Researcher: The target is an ATP-dependent RNA helicase from Aculeata, possibly a single domain: MKTQKWEELNVQLSDSILKTLKQLRFFDMTPVQAACIPLLLNGKDVAAEAVTGSGKTLAFLIPLLEILQKRTEKWKLMEVGAIVISPTRELATQINEILKEFLNKIPSLKQALLVGGVTLKEDTEKLKKGANIIVATPGISCIR

The starting design is a 64-residue minibinder: MTEEELRRFFRARASNEEQIVVIQAPPGMSREEAERLAEERLRFVRRVALPGRRIRLFLMIRSS

Structure prediction before any mutation:
């Protein structure tokens, strides 16, 4: 399947997102990205099935970040705008690292990684710092 | 975190605008199983979020 350039989206991505994509050397959209990003940016809920390595992380991170950046009011540090629930600590950590690369160019948004840390004190300290985007594992949200 | 801790966290930190929830299913889960999981996770998040919040769901399913 042919890939598309980011600039070929019918919705213009912000400069901060485009710069990070170039920095990370992501020059073309994968098929899952090309399908999901326009739908998510247009207010649709999406369920997408994709293989490992298909670029599904960017498929949700890019529209997530664009939506949060459209806010006219400044994000307060204690305002949560998005939650990413990942099945494993390893995947959550990988997602959080990619997110960090984008947020380096979006200083108005802050992230937190909640993966059922080593101690309850560590999770509490993260909560005190606040965040606008939370990446977490299910153990944080459910006992079962 | 317990449900009660999460409820306090979201109530204190929730945006008064749309919240975005991304749910990634474990590998090897069928689409139907992943959709049921997403409904459970979303039901939980809706219970702890402030009333009147809109939630946009991104469900990501891995093919095995």
């Amino acid at each position: 399947m042919k890939t598309q350039k980011w600039e070929e989206l019918n919705v213009q991505l912000s400069d901060s997102i485009l710069k990070t994509l170039k920095q990370l050397r992501f020059f073309d959209m994968t098929p899952v990205q090309a399908a999901c990003i326009p739908l998510l940016l247009n207010g649709k809920d999406v369920a997408a099935e994709a293989v490992t390595g298909s670029g599904k992380t960017l498929a949700f991170l890019i529209p997530l970040l664009e939506i949060l950046q459209k806010r006219t009011e400044k994000w307060k540090l204690m305002e949560v705008g998005a939650i990413v629930i990942s099945p494993t600590r390893e995947l959550a950590t990988q997602i959080n690292e990619i997110l960090k690369e984008f947020l380096n160019k979006i200083p108005s948004l802050k992230q937190a990684l909640l993966v059922g840390g080593v101690t309850l004190k560590e999770d509490t300290e993260k909560l005190k710092k606040g965040a606008n985007i939370i990446v977490a594992t299910p153990g944080i949200s459910c006992i079962r | 975190m317990t449900e009660e801790e999460l409820r306090r966290f979201f109530r204190a930190r929730a945006s008064n605008e749309e919240q975005i929830v991304v749910i990634q299913a474990p590998p090897g889960m069928s689409r139907e199983e992943a959709e049921r999981l997403a409904e459970e996770r979303l039901r939980f998040v809706r219970r702890v979020a402030l009333p009147g919040r809109r939630i946009r769901l991104f469900l990501m399913i891995r093919s095995s």

What does the site look like?

Modeller: The binder's first strand pairs with target residues Gly81 to Ile85, and its second with Val46 to Ala50. Their side chains meet a hydrophobic surface including the target's Leu40, Phe60, Leu64 and Ile67, while the binder's first helix covers target Met78, Val80 and Leu127. All structures and binding outcomes here are computed, not measured.

Researcher: Is the S63E variant better, worse or the same as the starting design?

Modeller: About the same, by prediction. The binder's loop residue Ser63 rests against target Glu49 and shares a backbone hydrogen bond with Ala50. Glutamate only grazes them, though new contacts from the binder's first residues may compensate.

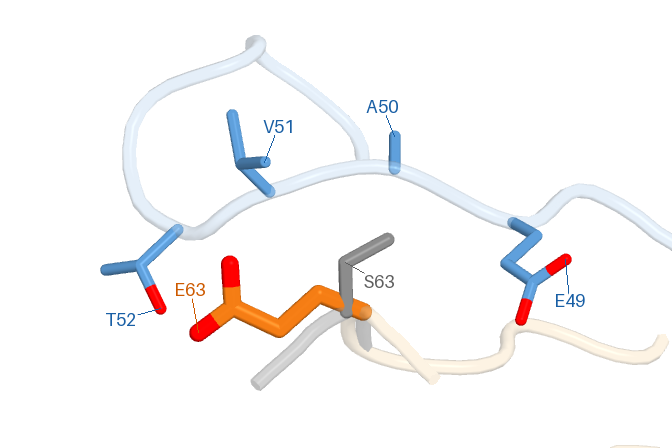
S63E beside target Glu49, Ala50, Val51 and Thr52, with the old side chain gray, the new one orange and target residues blue. Each close-up shows one of several predicted models, with close polar atoms joined by dashes; the text counts only contacts that most of the models share.

Researcher: Is the Q24N variant a stronger binder?

Modeller: No, it is predicted to be weaker. Gln24, in the binder's first strand, lies against target Phe60 and makes a backbone hydrogen bond with Ile85. Asparagine is shorter and less suited to strands, but the variant has no reliable pose to confirm a cause.

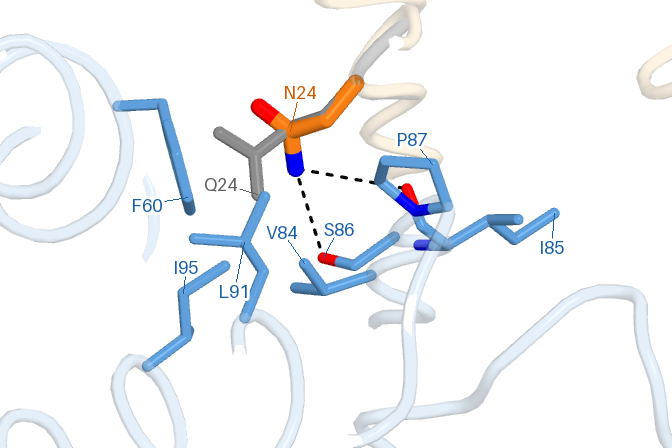
Q24N with target Phe60, Ile85, Ser86 and Leu91.

Researcher: Evaluate the effect of E18M on affinity.

Modeller: No discernible effect is predicted. Glutamate and methionine alike only brush target Gly81 from this binder loop, so the added hydrophobicity probably finds little to bury.

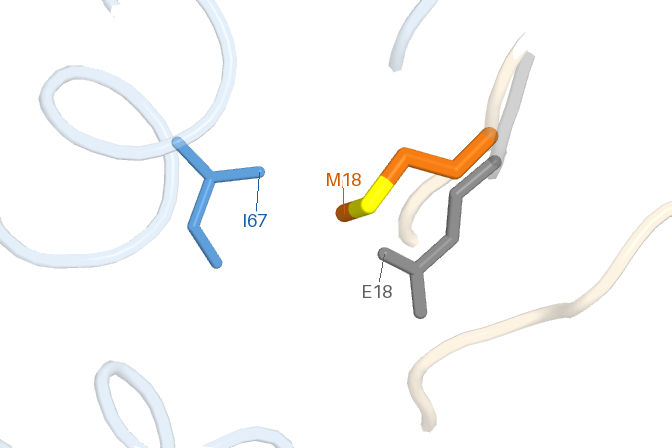
E18M with target Ile67.

Researcher: How's binding affected by M60E?

Modeller: Positively, in the prediction, and this becomes the working design. Met60, in the binder's second strand, touches target Ala48, Lys56 and Phe60. Glutamate keeps only Lys56 but forms a salt bridge with it, so complementing that charge may be worth more than the lost packing.

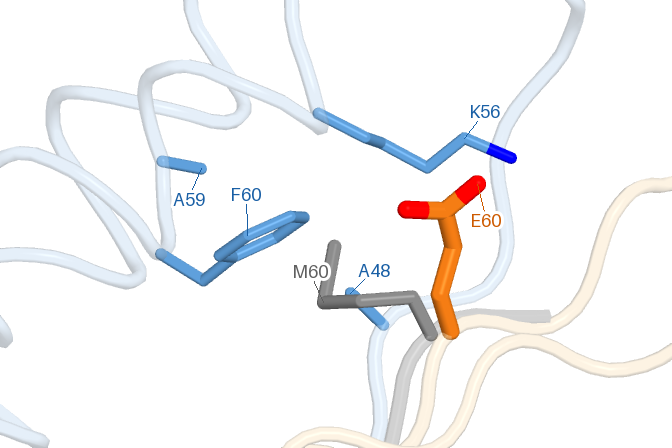
M60E with target Ala48, Lys56, Ala59 and Phe60.

Researcher: True or false: R41Y strengthens binding.

Modeller: False; predicted binding is essentially unchanged. From the binder's second helix, both side chains lie against target Ile85 and Pro138, which seem to accept an aliphatic stem or a ring equally.

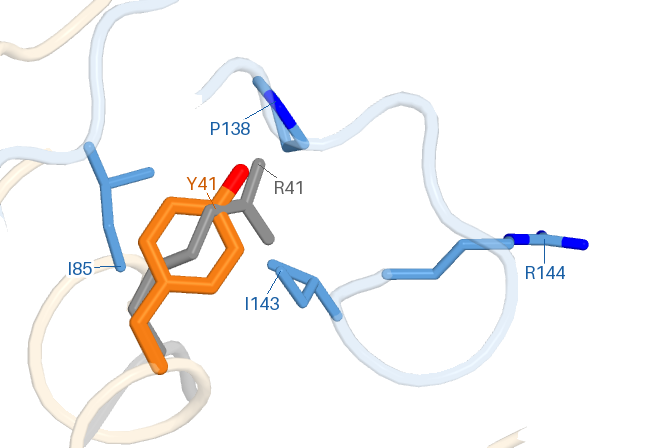
R41Y with target Ile85, Pro138, Ile143 and Arg144.

Researcher: Is I61R better, worse or the same as the working design?

Modeller: Far worse, by prediction. The binder's Ile61 pairs through its backbone with target Ala48 and Ala50 and leans on Glu49. Arginine might seem a partner for that glutamate, but no dependable pose emerges. A long, charged side chain may not fit where a compact one supports the strand.

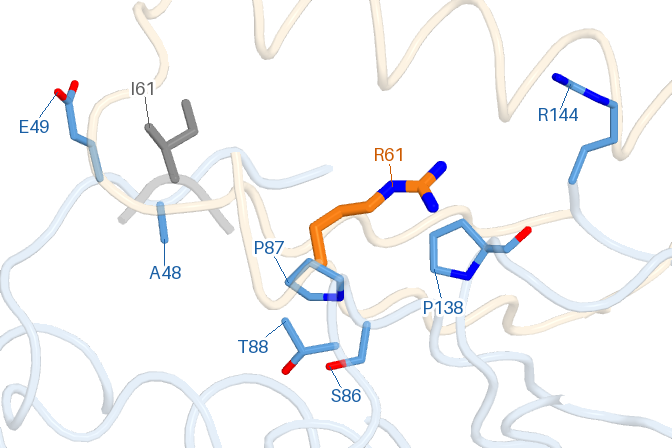
I61R laid onto the earlier design's pose, with target Ala48, Glu49, Pro87 and Arg144.

Researcher: Is I20V+Q24T a stronger binder?

Modeller: No, it is expected to be weaker. In the binder's first strand, Val20 keeps target Leu64 and Ile67 but loses Leu68 and Ala82. Gln24, which in the working design hydrogen-bonds to target Ser86, gives way to a threonine lacking that bond. Backbone pairing survives, so either shortened side chain could be responsible.

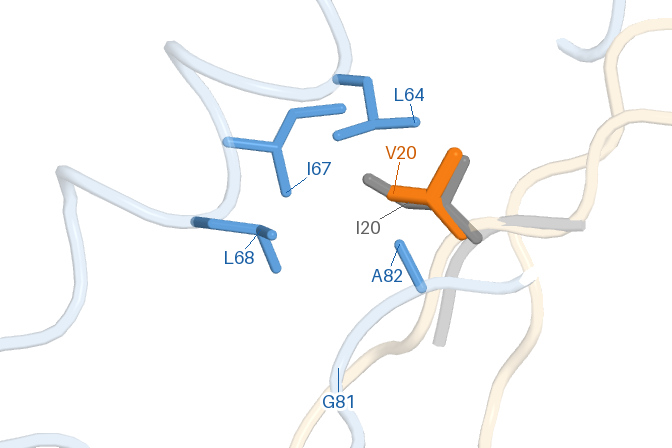
I20V with target Leu64, Ile67, Leu68, Gly81 and Ala82.

Researcher: Evaluate the effect of S64N.

Modeller: Predicted affinity hardly moves. The binder's last residue goes from skimming target Thr52 to having no stable contact. The bridge from binder Glu60 to target Lys56 also drops out, which cautions against crediting that bond too much.

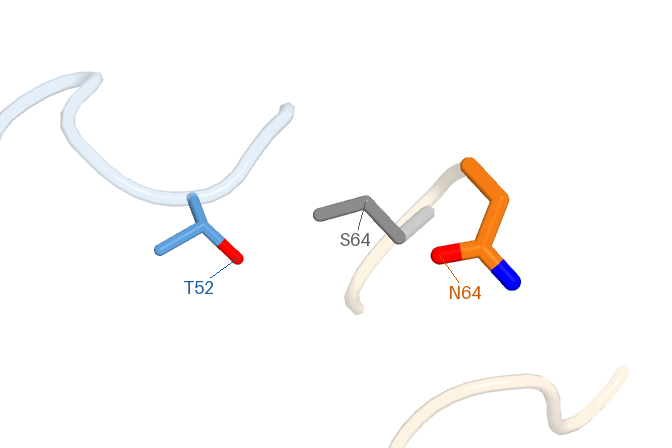
S64N with target Thr52.

Researcher: How's binding affected by A49L?

Modeller: Positively, in the model, so it joins M60E in the working design. Alanine and leucine in the binder's second helix both barely reach target Ile83. Binder Ser63 gains contact with target Glu49 while other contacts lapse, leaving the improvement largely unexplained.

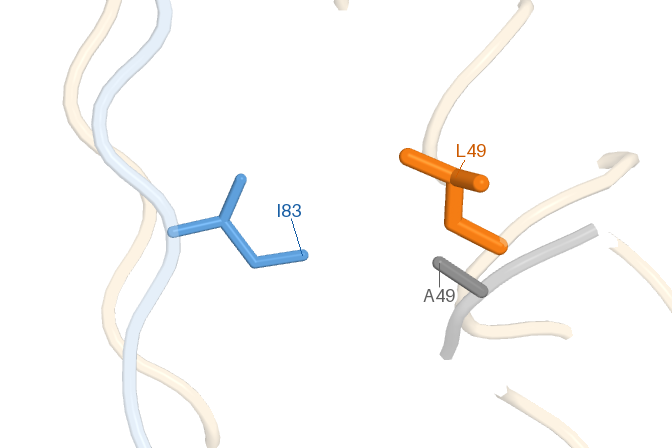
A49L with target Ile83.

Researcher: True or false: L50Y+L59I strengthens binding.

Modeller: False; predicted binding gets weaker. The binder's loop residue 50 still touches target Ile83, and strand residue 59 keeps Ala47 and its backbone pairing. Elsewhere, binder Phe10 loses target Ile83 and Phe58 loses Ala59. The new shapes may disturb neighbouring packing, but neither can be singled out.

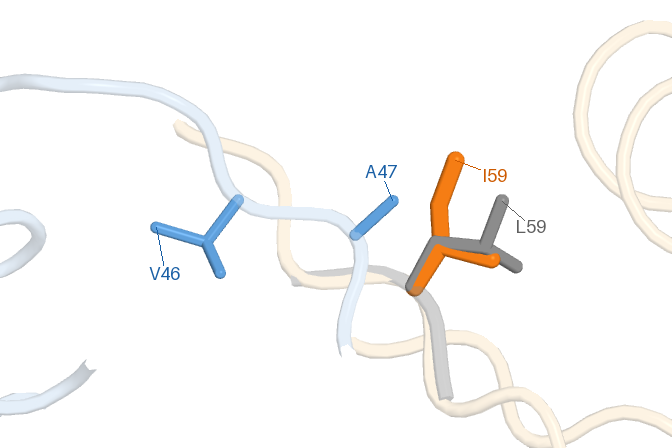
L59I with target Val46 and Ala47.

Researcher: Is P26W+L49R better, worse or the same?

Modeller: The prediction is far worse. Tryptophan meets target Pro87 just as the binder's loop proline does, while Arg49 loses leucine's faint contact with target Ile83, and binder Leu50 leaves Ile83 too. Losing proline's rigidity or putting charge near a hydrophobic patch could each contribute.

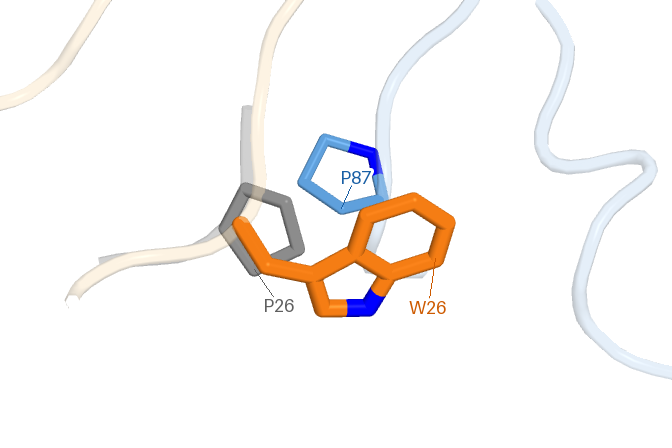
P26W with target Pro87.

Researcher: Is I55R a stronger binder?

Modeller: No, weaker in the prediction. Both residues in the binder's second strand hardly touch target Asp45, and arginine forms no salt bridge. Further along, binder Ser63 loses its backbone bond to target Ala50, hinting at an indirect effect on the strand.

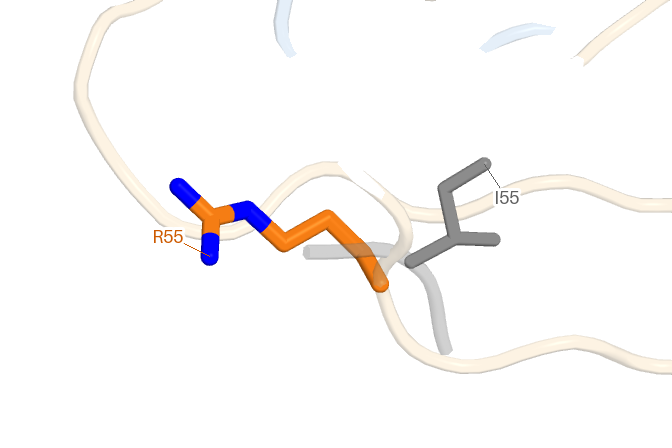
I55R, with no target residue close enough to be drawn.

Researcher: Evaluate the effect of A14F+Q24R.

Modeller: Predicted affinity decreases. Phe14 in the binder's loop settles against target Val80, which alanine only grazes. Arg24 reaches target Phe60 but gives up glutamine's Ser86 hydrogen bond and Leu91 contact. That fits a preference for glutamine, though Phe14 may share the cost.

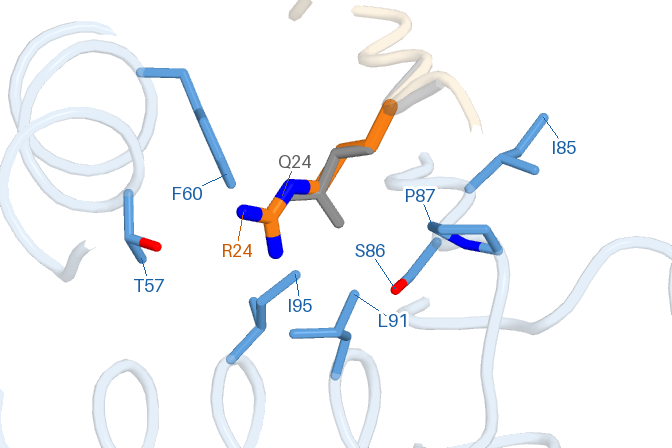
Q24R with target Phe60, Ile85, Ser86 and Leu91.

Researcher: How's binding affected by R13N+L57V?

Modeller: Very positively, by prediction, and both enter the working design. Asn13, in the binder's first helix, keeps arginine's contact with target Met78 and backbone bond to Val80. Val57 keeps leucine's contacts with target Asp45 and Val46. Target Arg71 trades a salt bridge with binder Glu17 for a hydrogen bond with Ser15, but that also happens in variants predicted to be weaker. Valine suits strands and asparagine suits helix ends, yet the contacts neither explain the gain nor divide the credit.

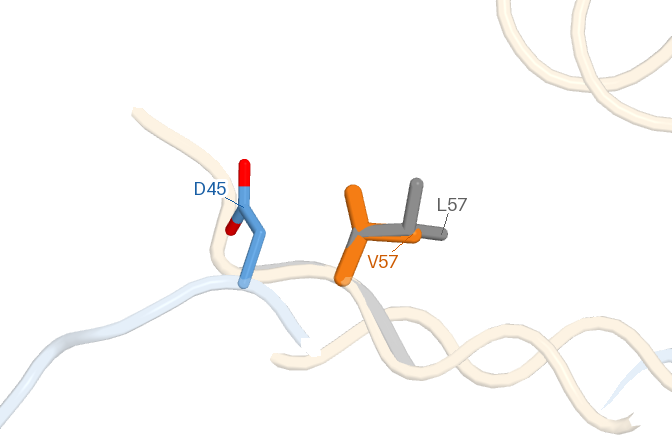
L57V with target Asp45.

Researcher: True or false: N13A strengthens binding.

Modeller: False; binding is predicted to be much weaker. Alanine retains the backbone bond to target Val80 but loses Met78, and binder Ser15 loses its hydrogen bonds to target Arg71, Glu79 and Val80. A side chain that reaches Met78, as asparagine and arginine do, probably steadies the following loop.

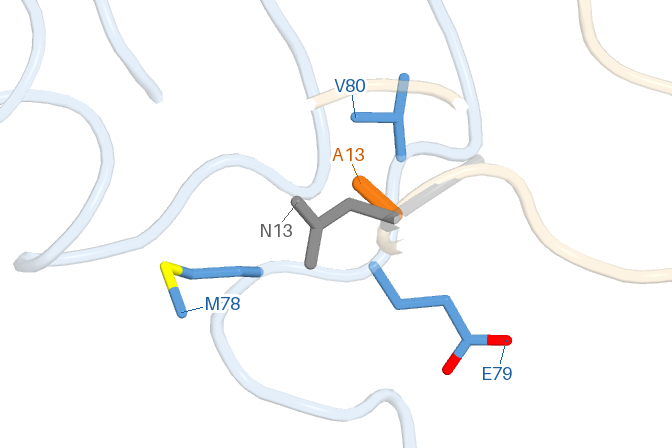
N13A with target Met78, Glu79 and Val80.

Researcher: Is R62K better, worse or the same?

Modeller: About the same, as modelled. Arg62, in the binder's second strand, sits near the like charge of target Lys56. Lysine keeps the positive charge and only skims that area, so little seems to change.

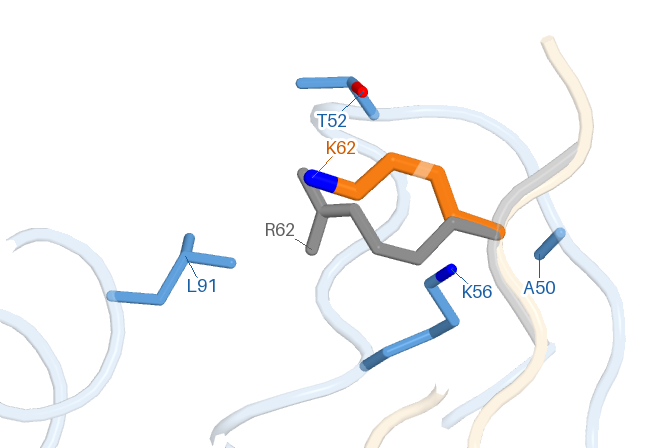
R62K with target Ala50, Thr52, Lys56 and Leu91.

Researcher: Is E60P a stronger binder?

Modeller: No, it is predicted to be weaker. Proline gives up glutamate's contact with target Lys56, and binder Val57 loses its backbone bond to target Asp45. With a constrained backbone and no amide hydrogen, proline probably distorts the strand.

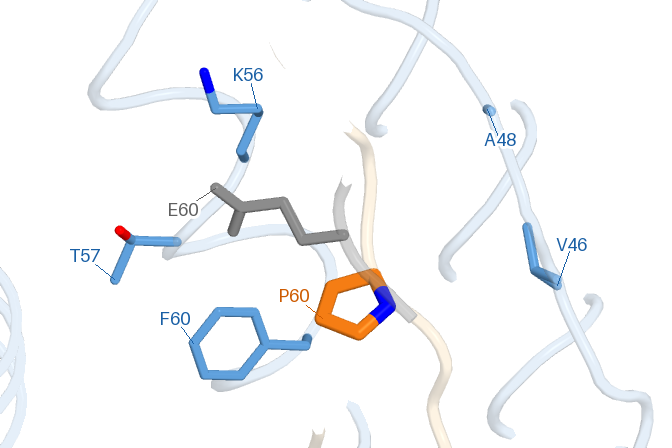
E60P with target Val46, Ala48, Lys56 and Phe60.

Researcher: Which design is best overall?

Modeller: The one carrying R13N+A49L+L57V+M60E, predicted to bind far better than the start, with a confidently modelled interface: MTEEELRRFFRANASNEEQIVVIQAPPGMSREEAERLAEERLRFVRRVLLPGRRIRVFLEIRSS

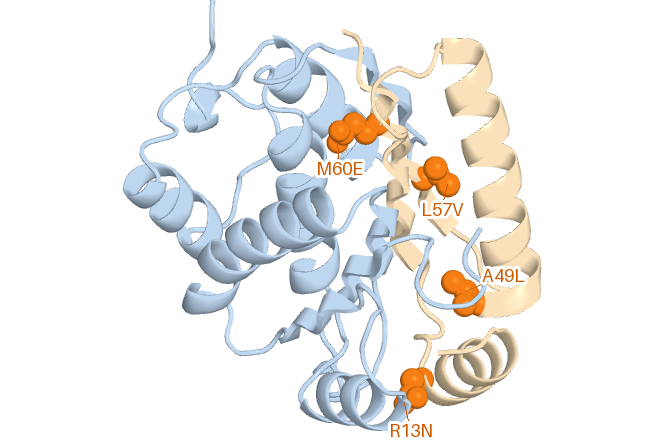
The final complex, with the target pale blue, the binder pale orange and side chains that differ from the start as orange spheres.

Researcher: What does this target want from a binder?

Modeller: The predictions favor two intact strands paired with the target's backbone, through binder positions 20, 22 and 24 and positions 57, 59, 61 and 63. The binder's Ile20, Val22 and Phe58 cover the hydrophobic surface around target Phe60 and Leu64, while Phe9 and Phe10 cover target Val80 and its neighbours.

On the binder, they favor glutamine at 24 beside target Ser86, glutamate at 60 facing target Lys56, and compact isoleucine at 61. Leucine is favored at 49, and asparagine at 13, reaching target Met78, together with valine at 57. Positions 18, 41, 62, 63 and 64 tolerate the substitutions tried, without predicted gain.

The predictions argue against alanine at 13, proline at 60 and arginine at 55 or 61, and every variant replacing Gln24 fares worse. A nearby opposite charge on the target is not reason enough to put arginine in a strand.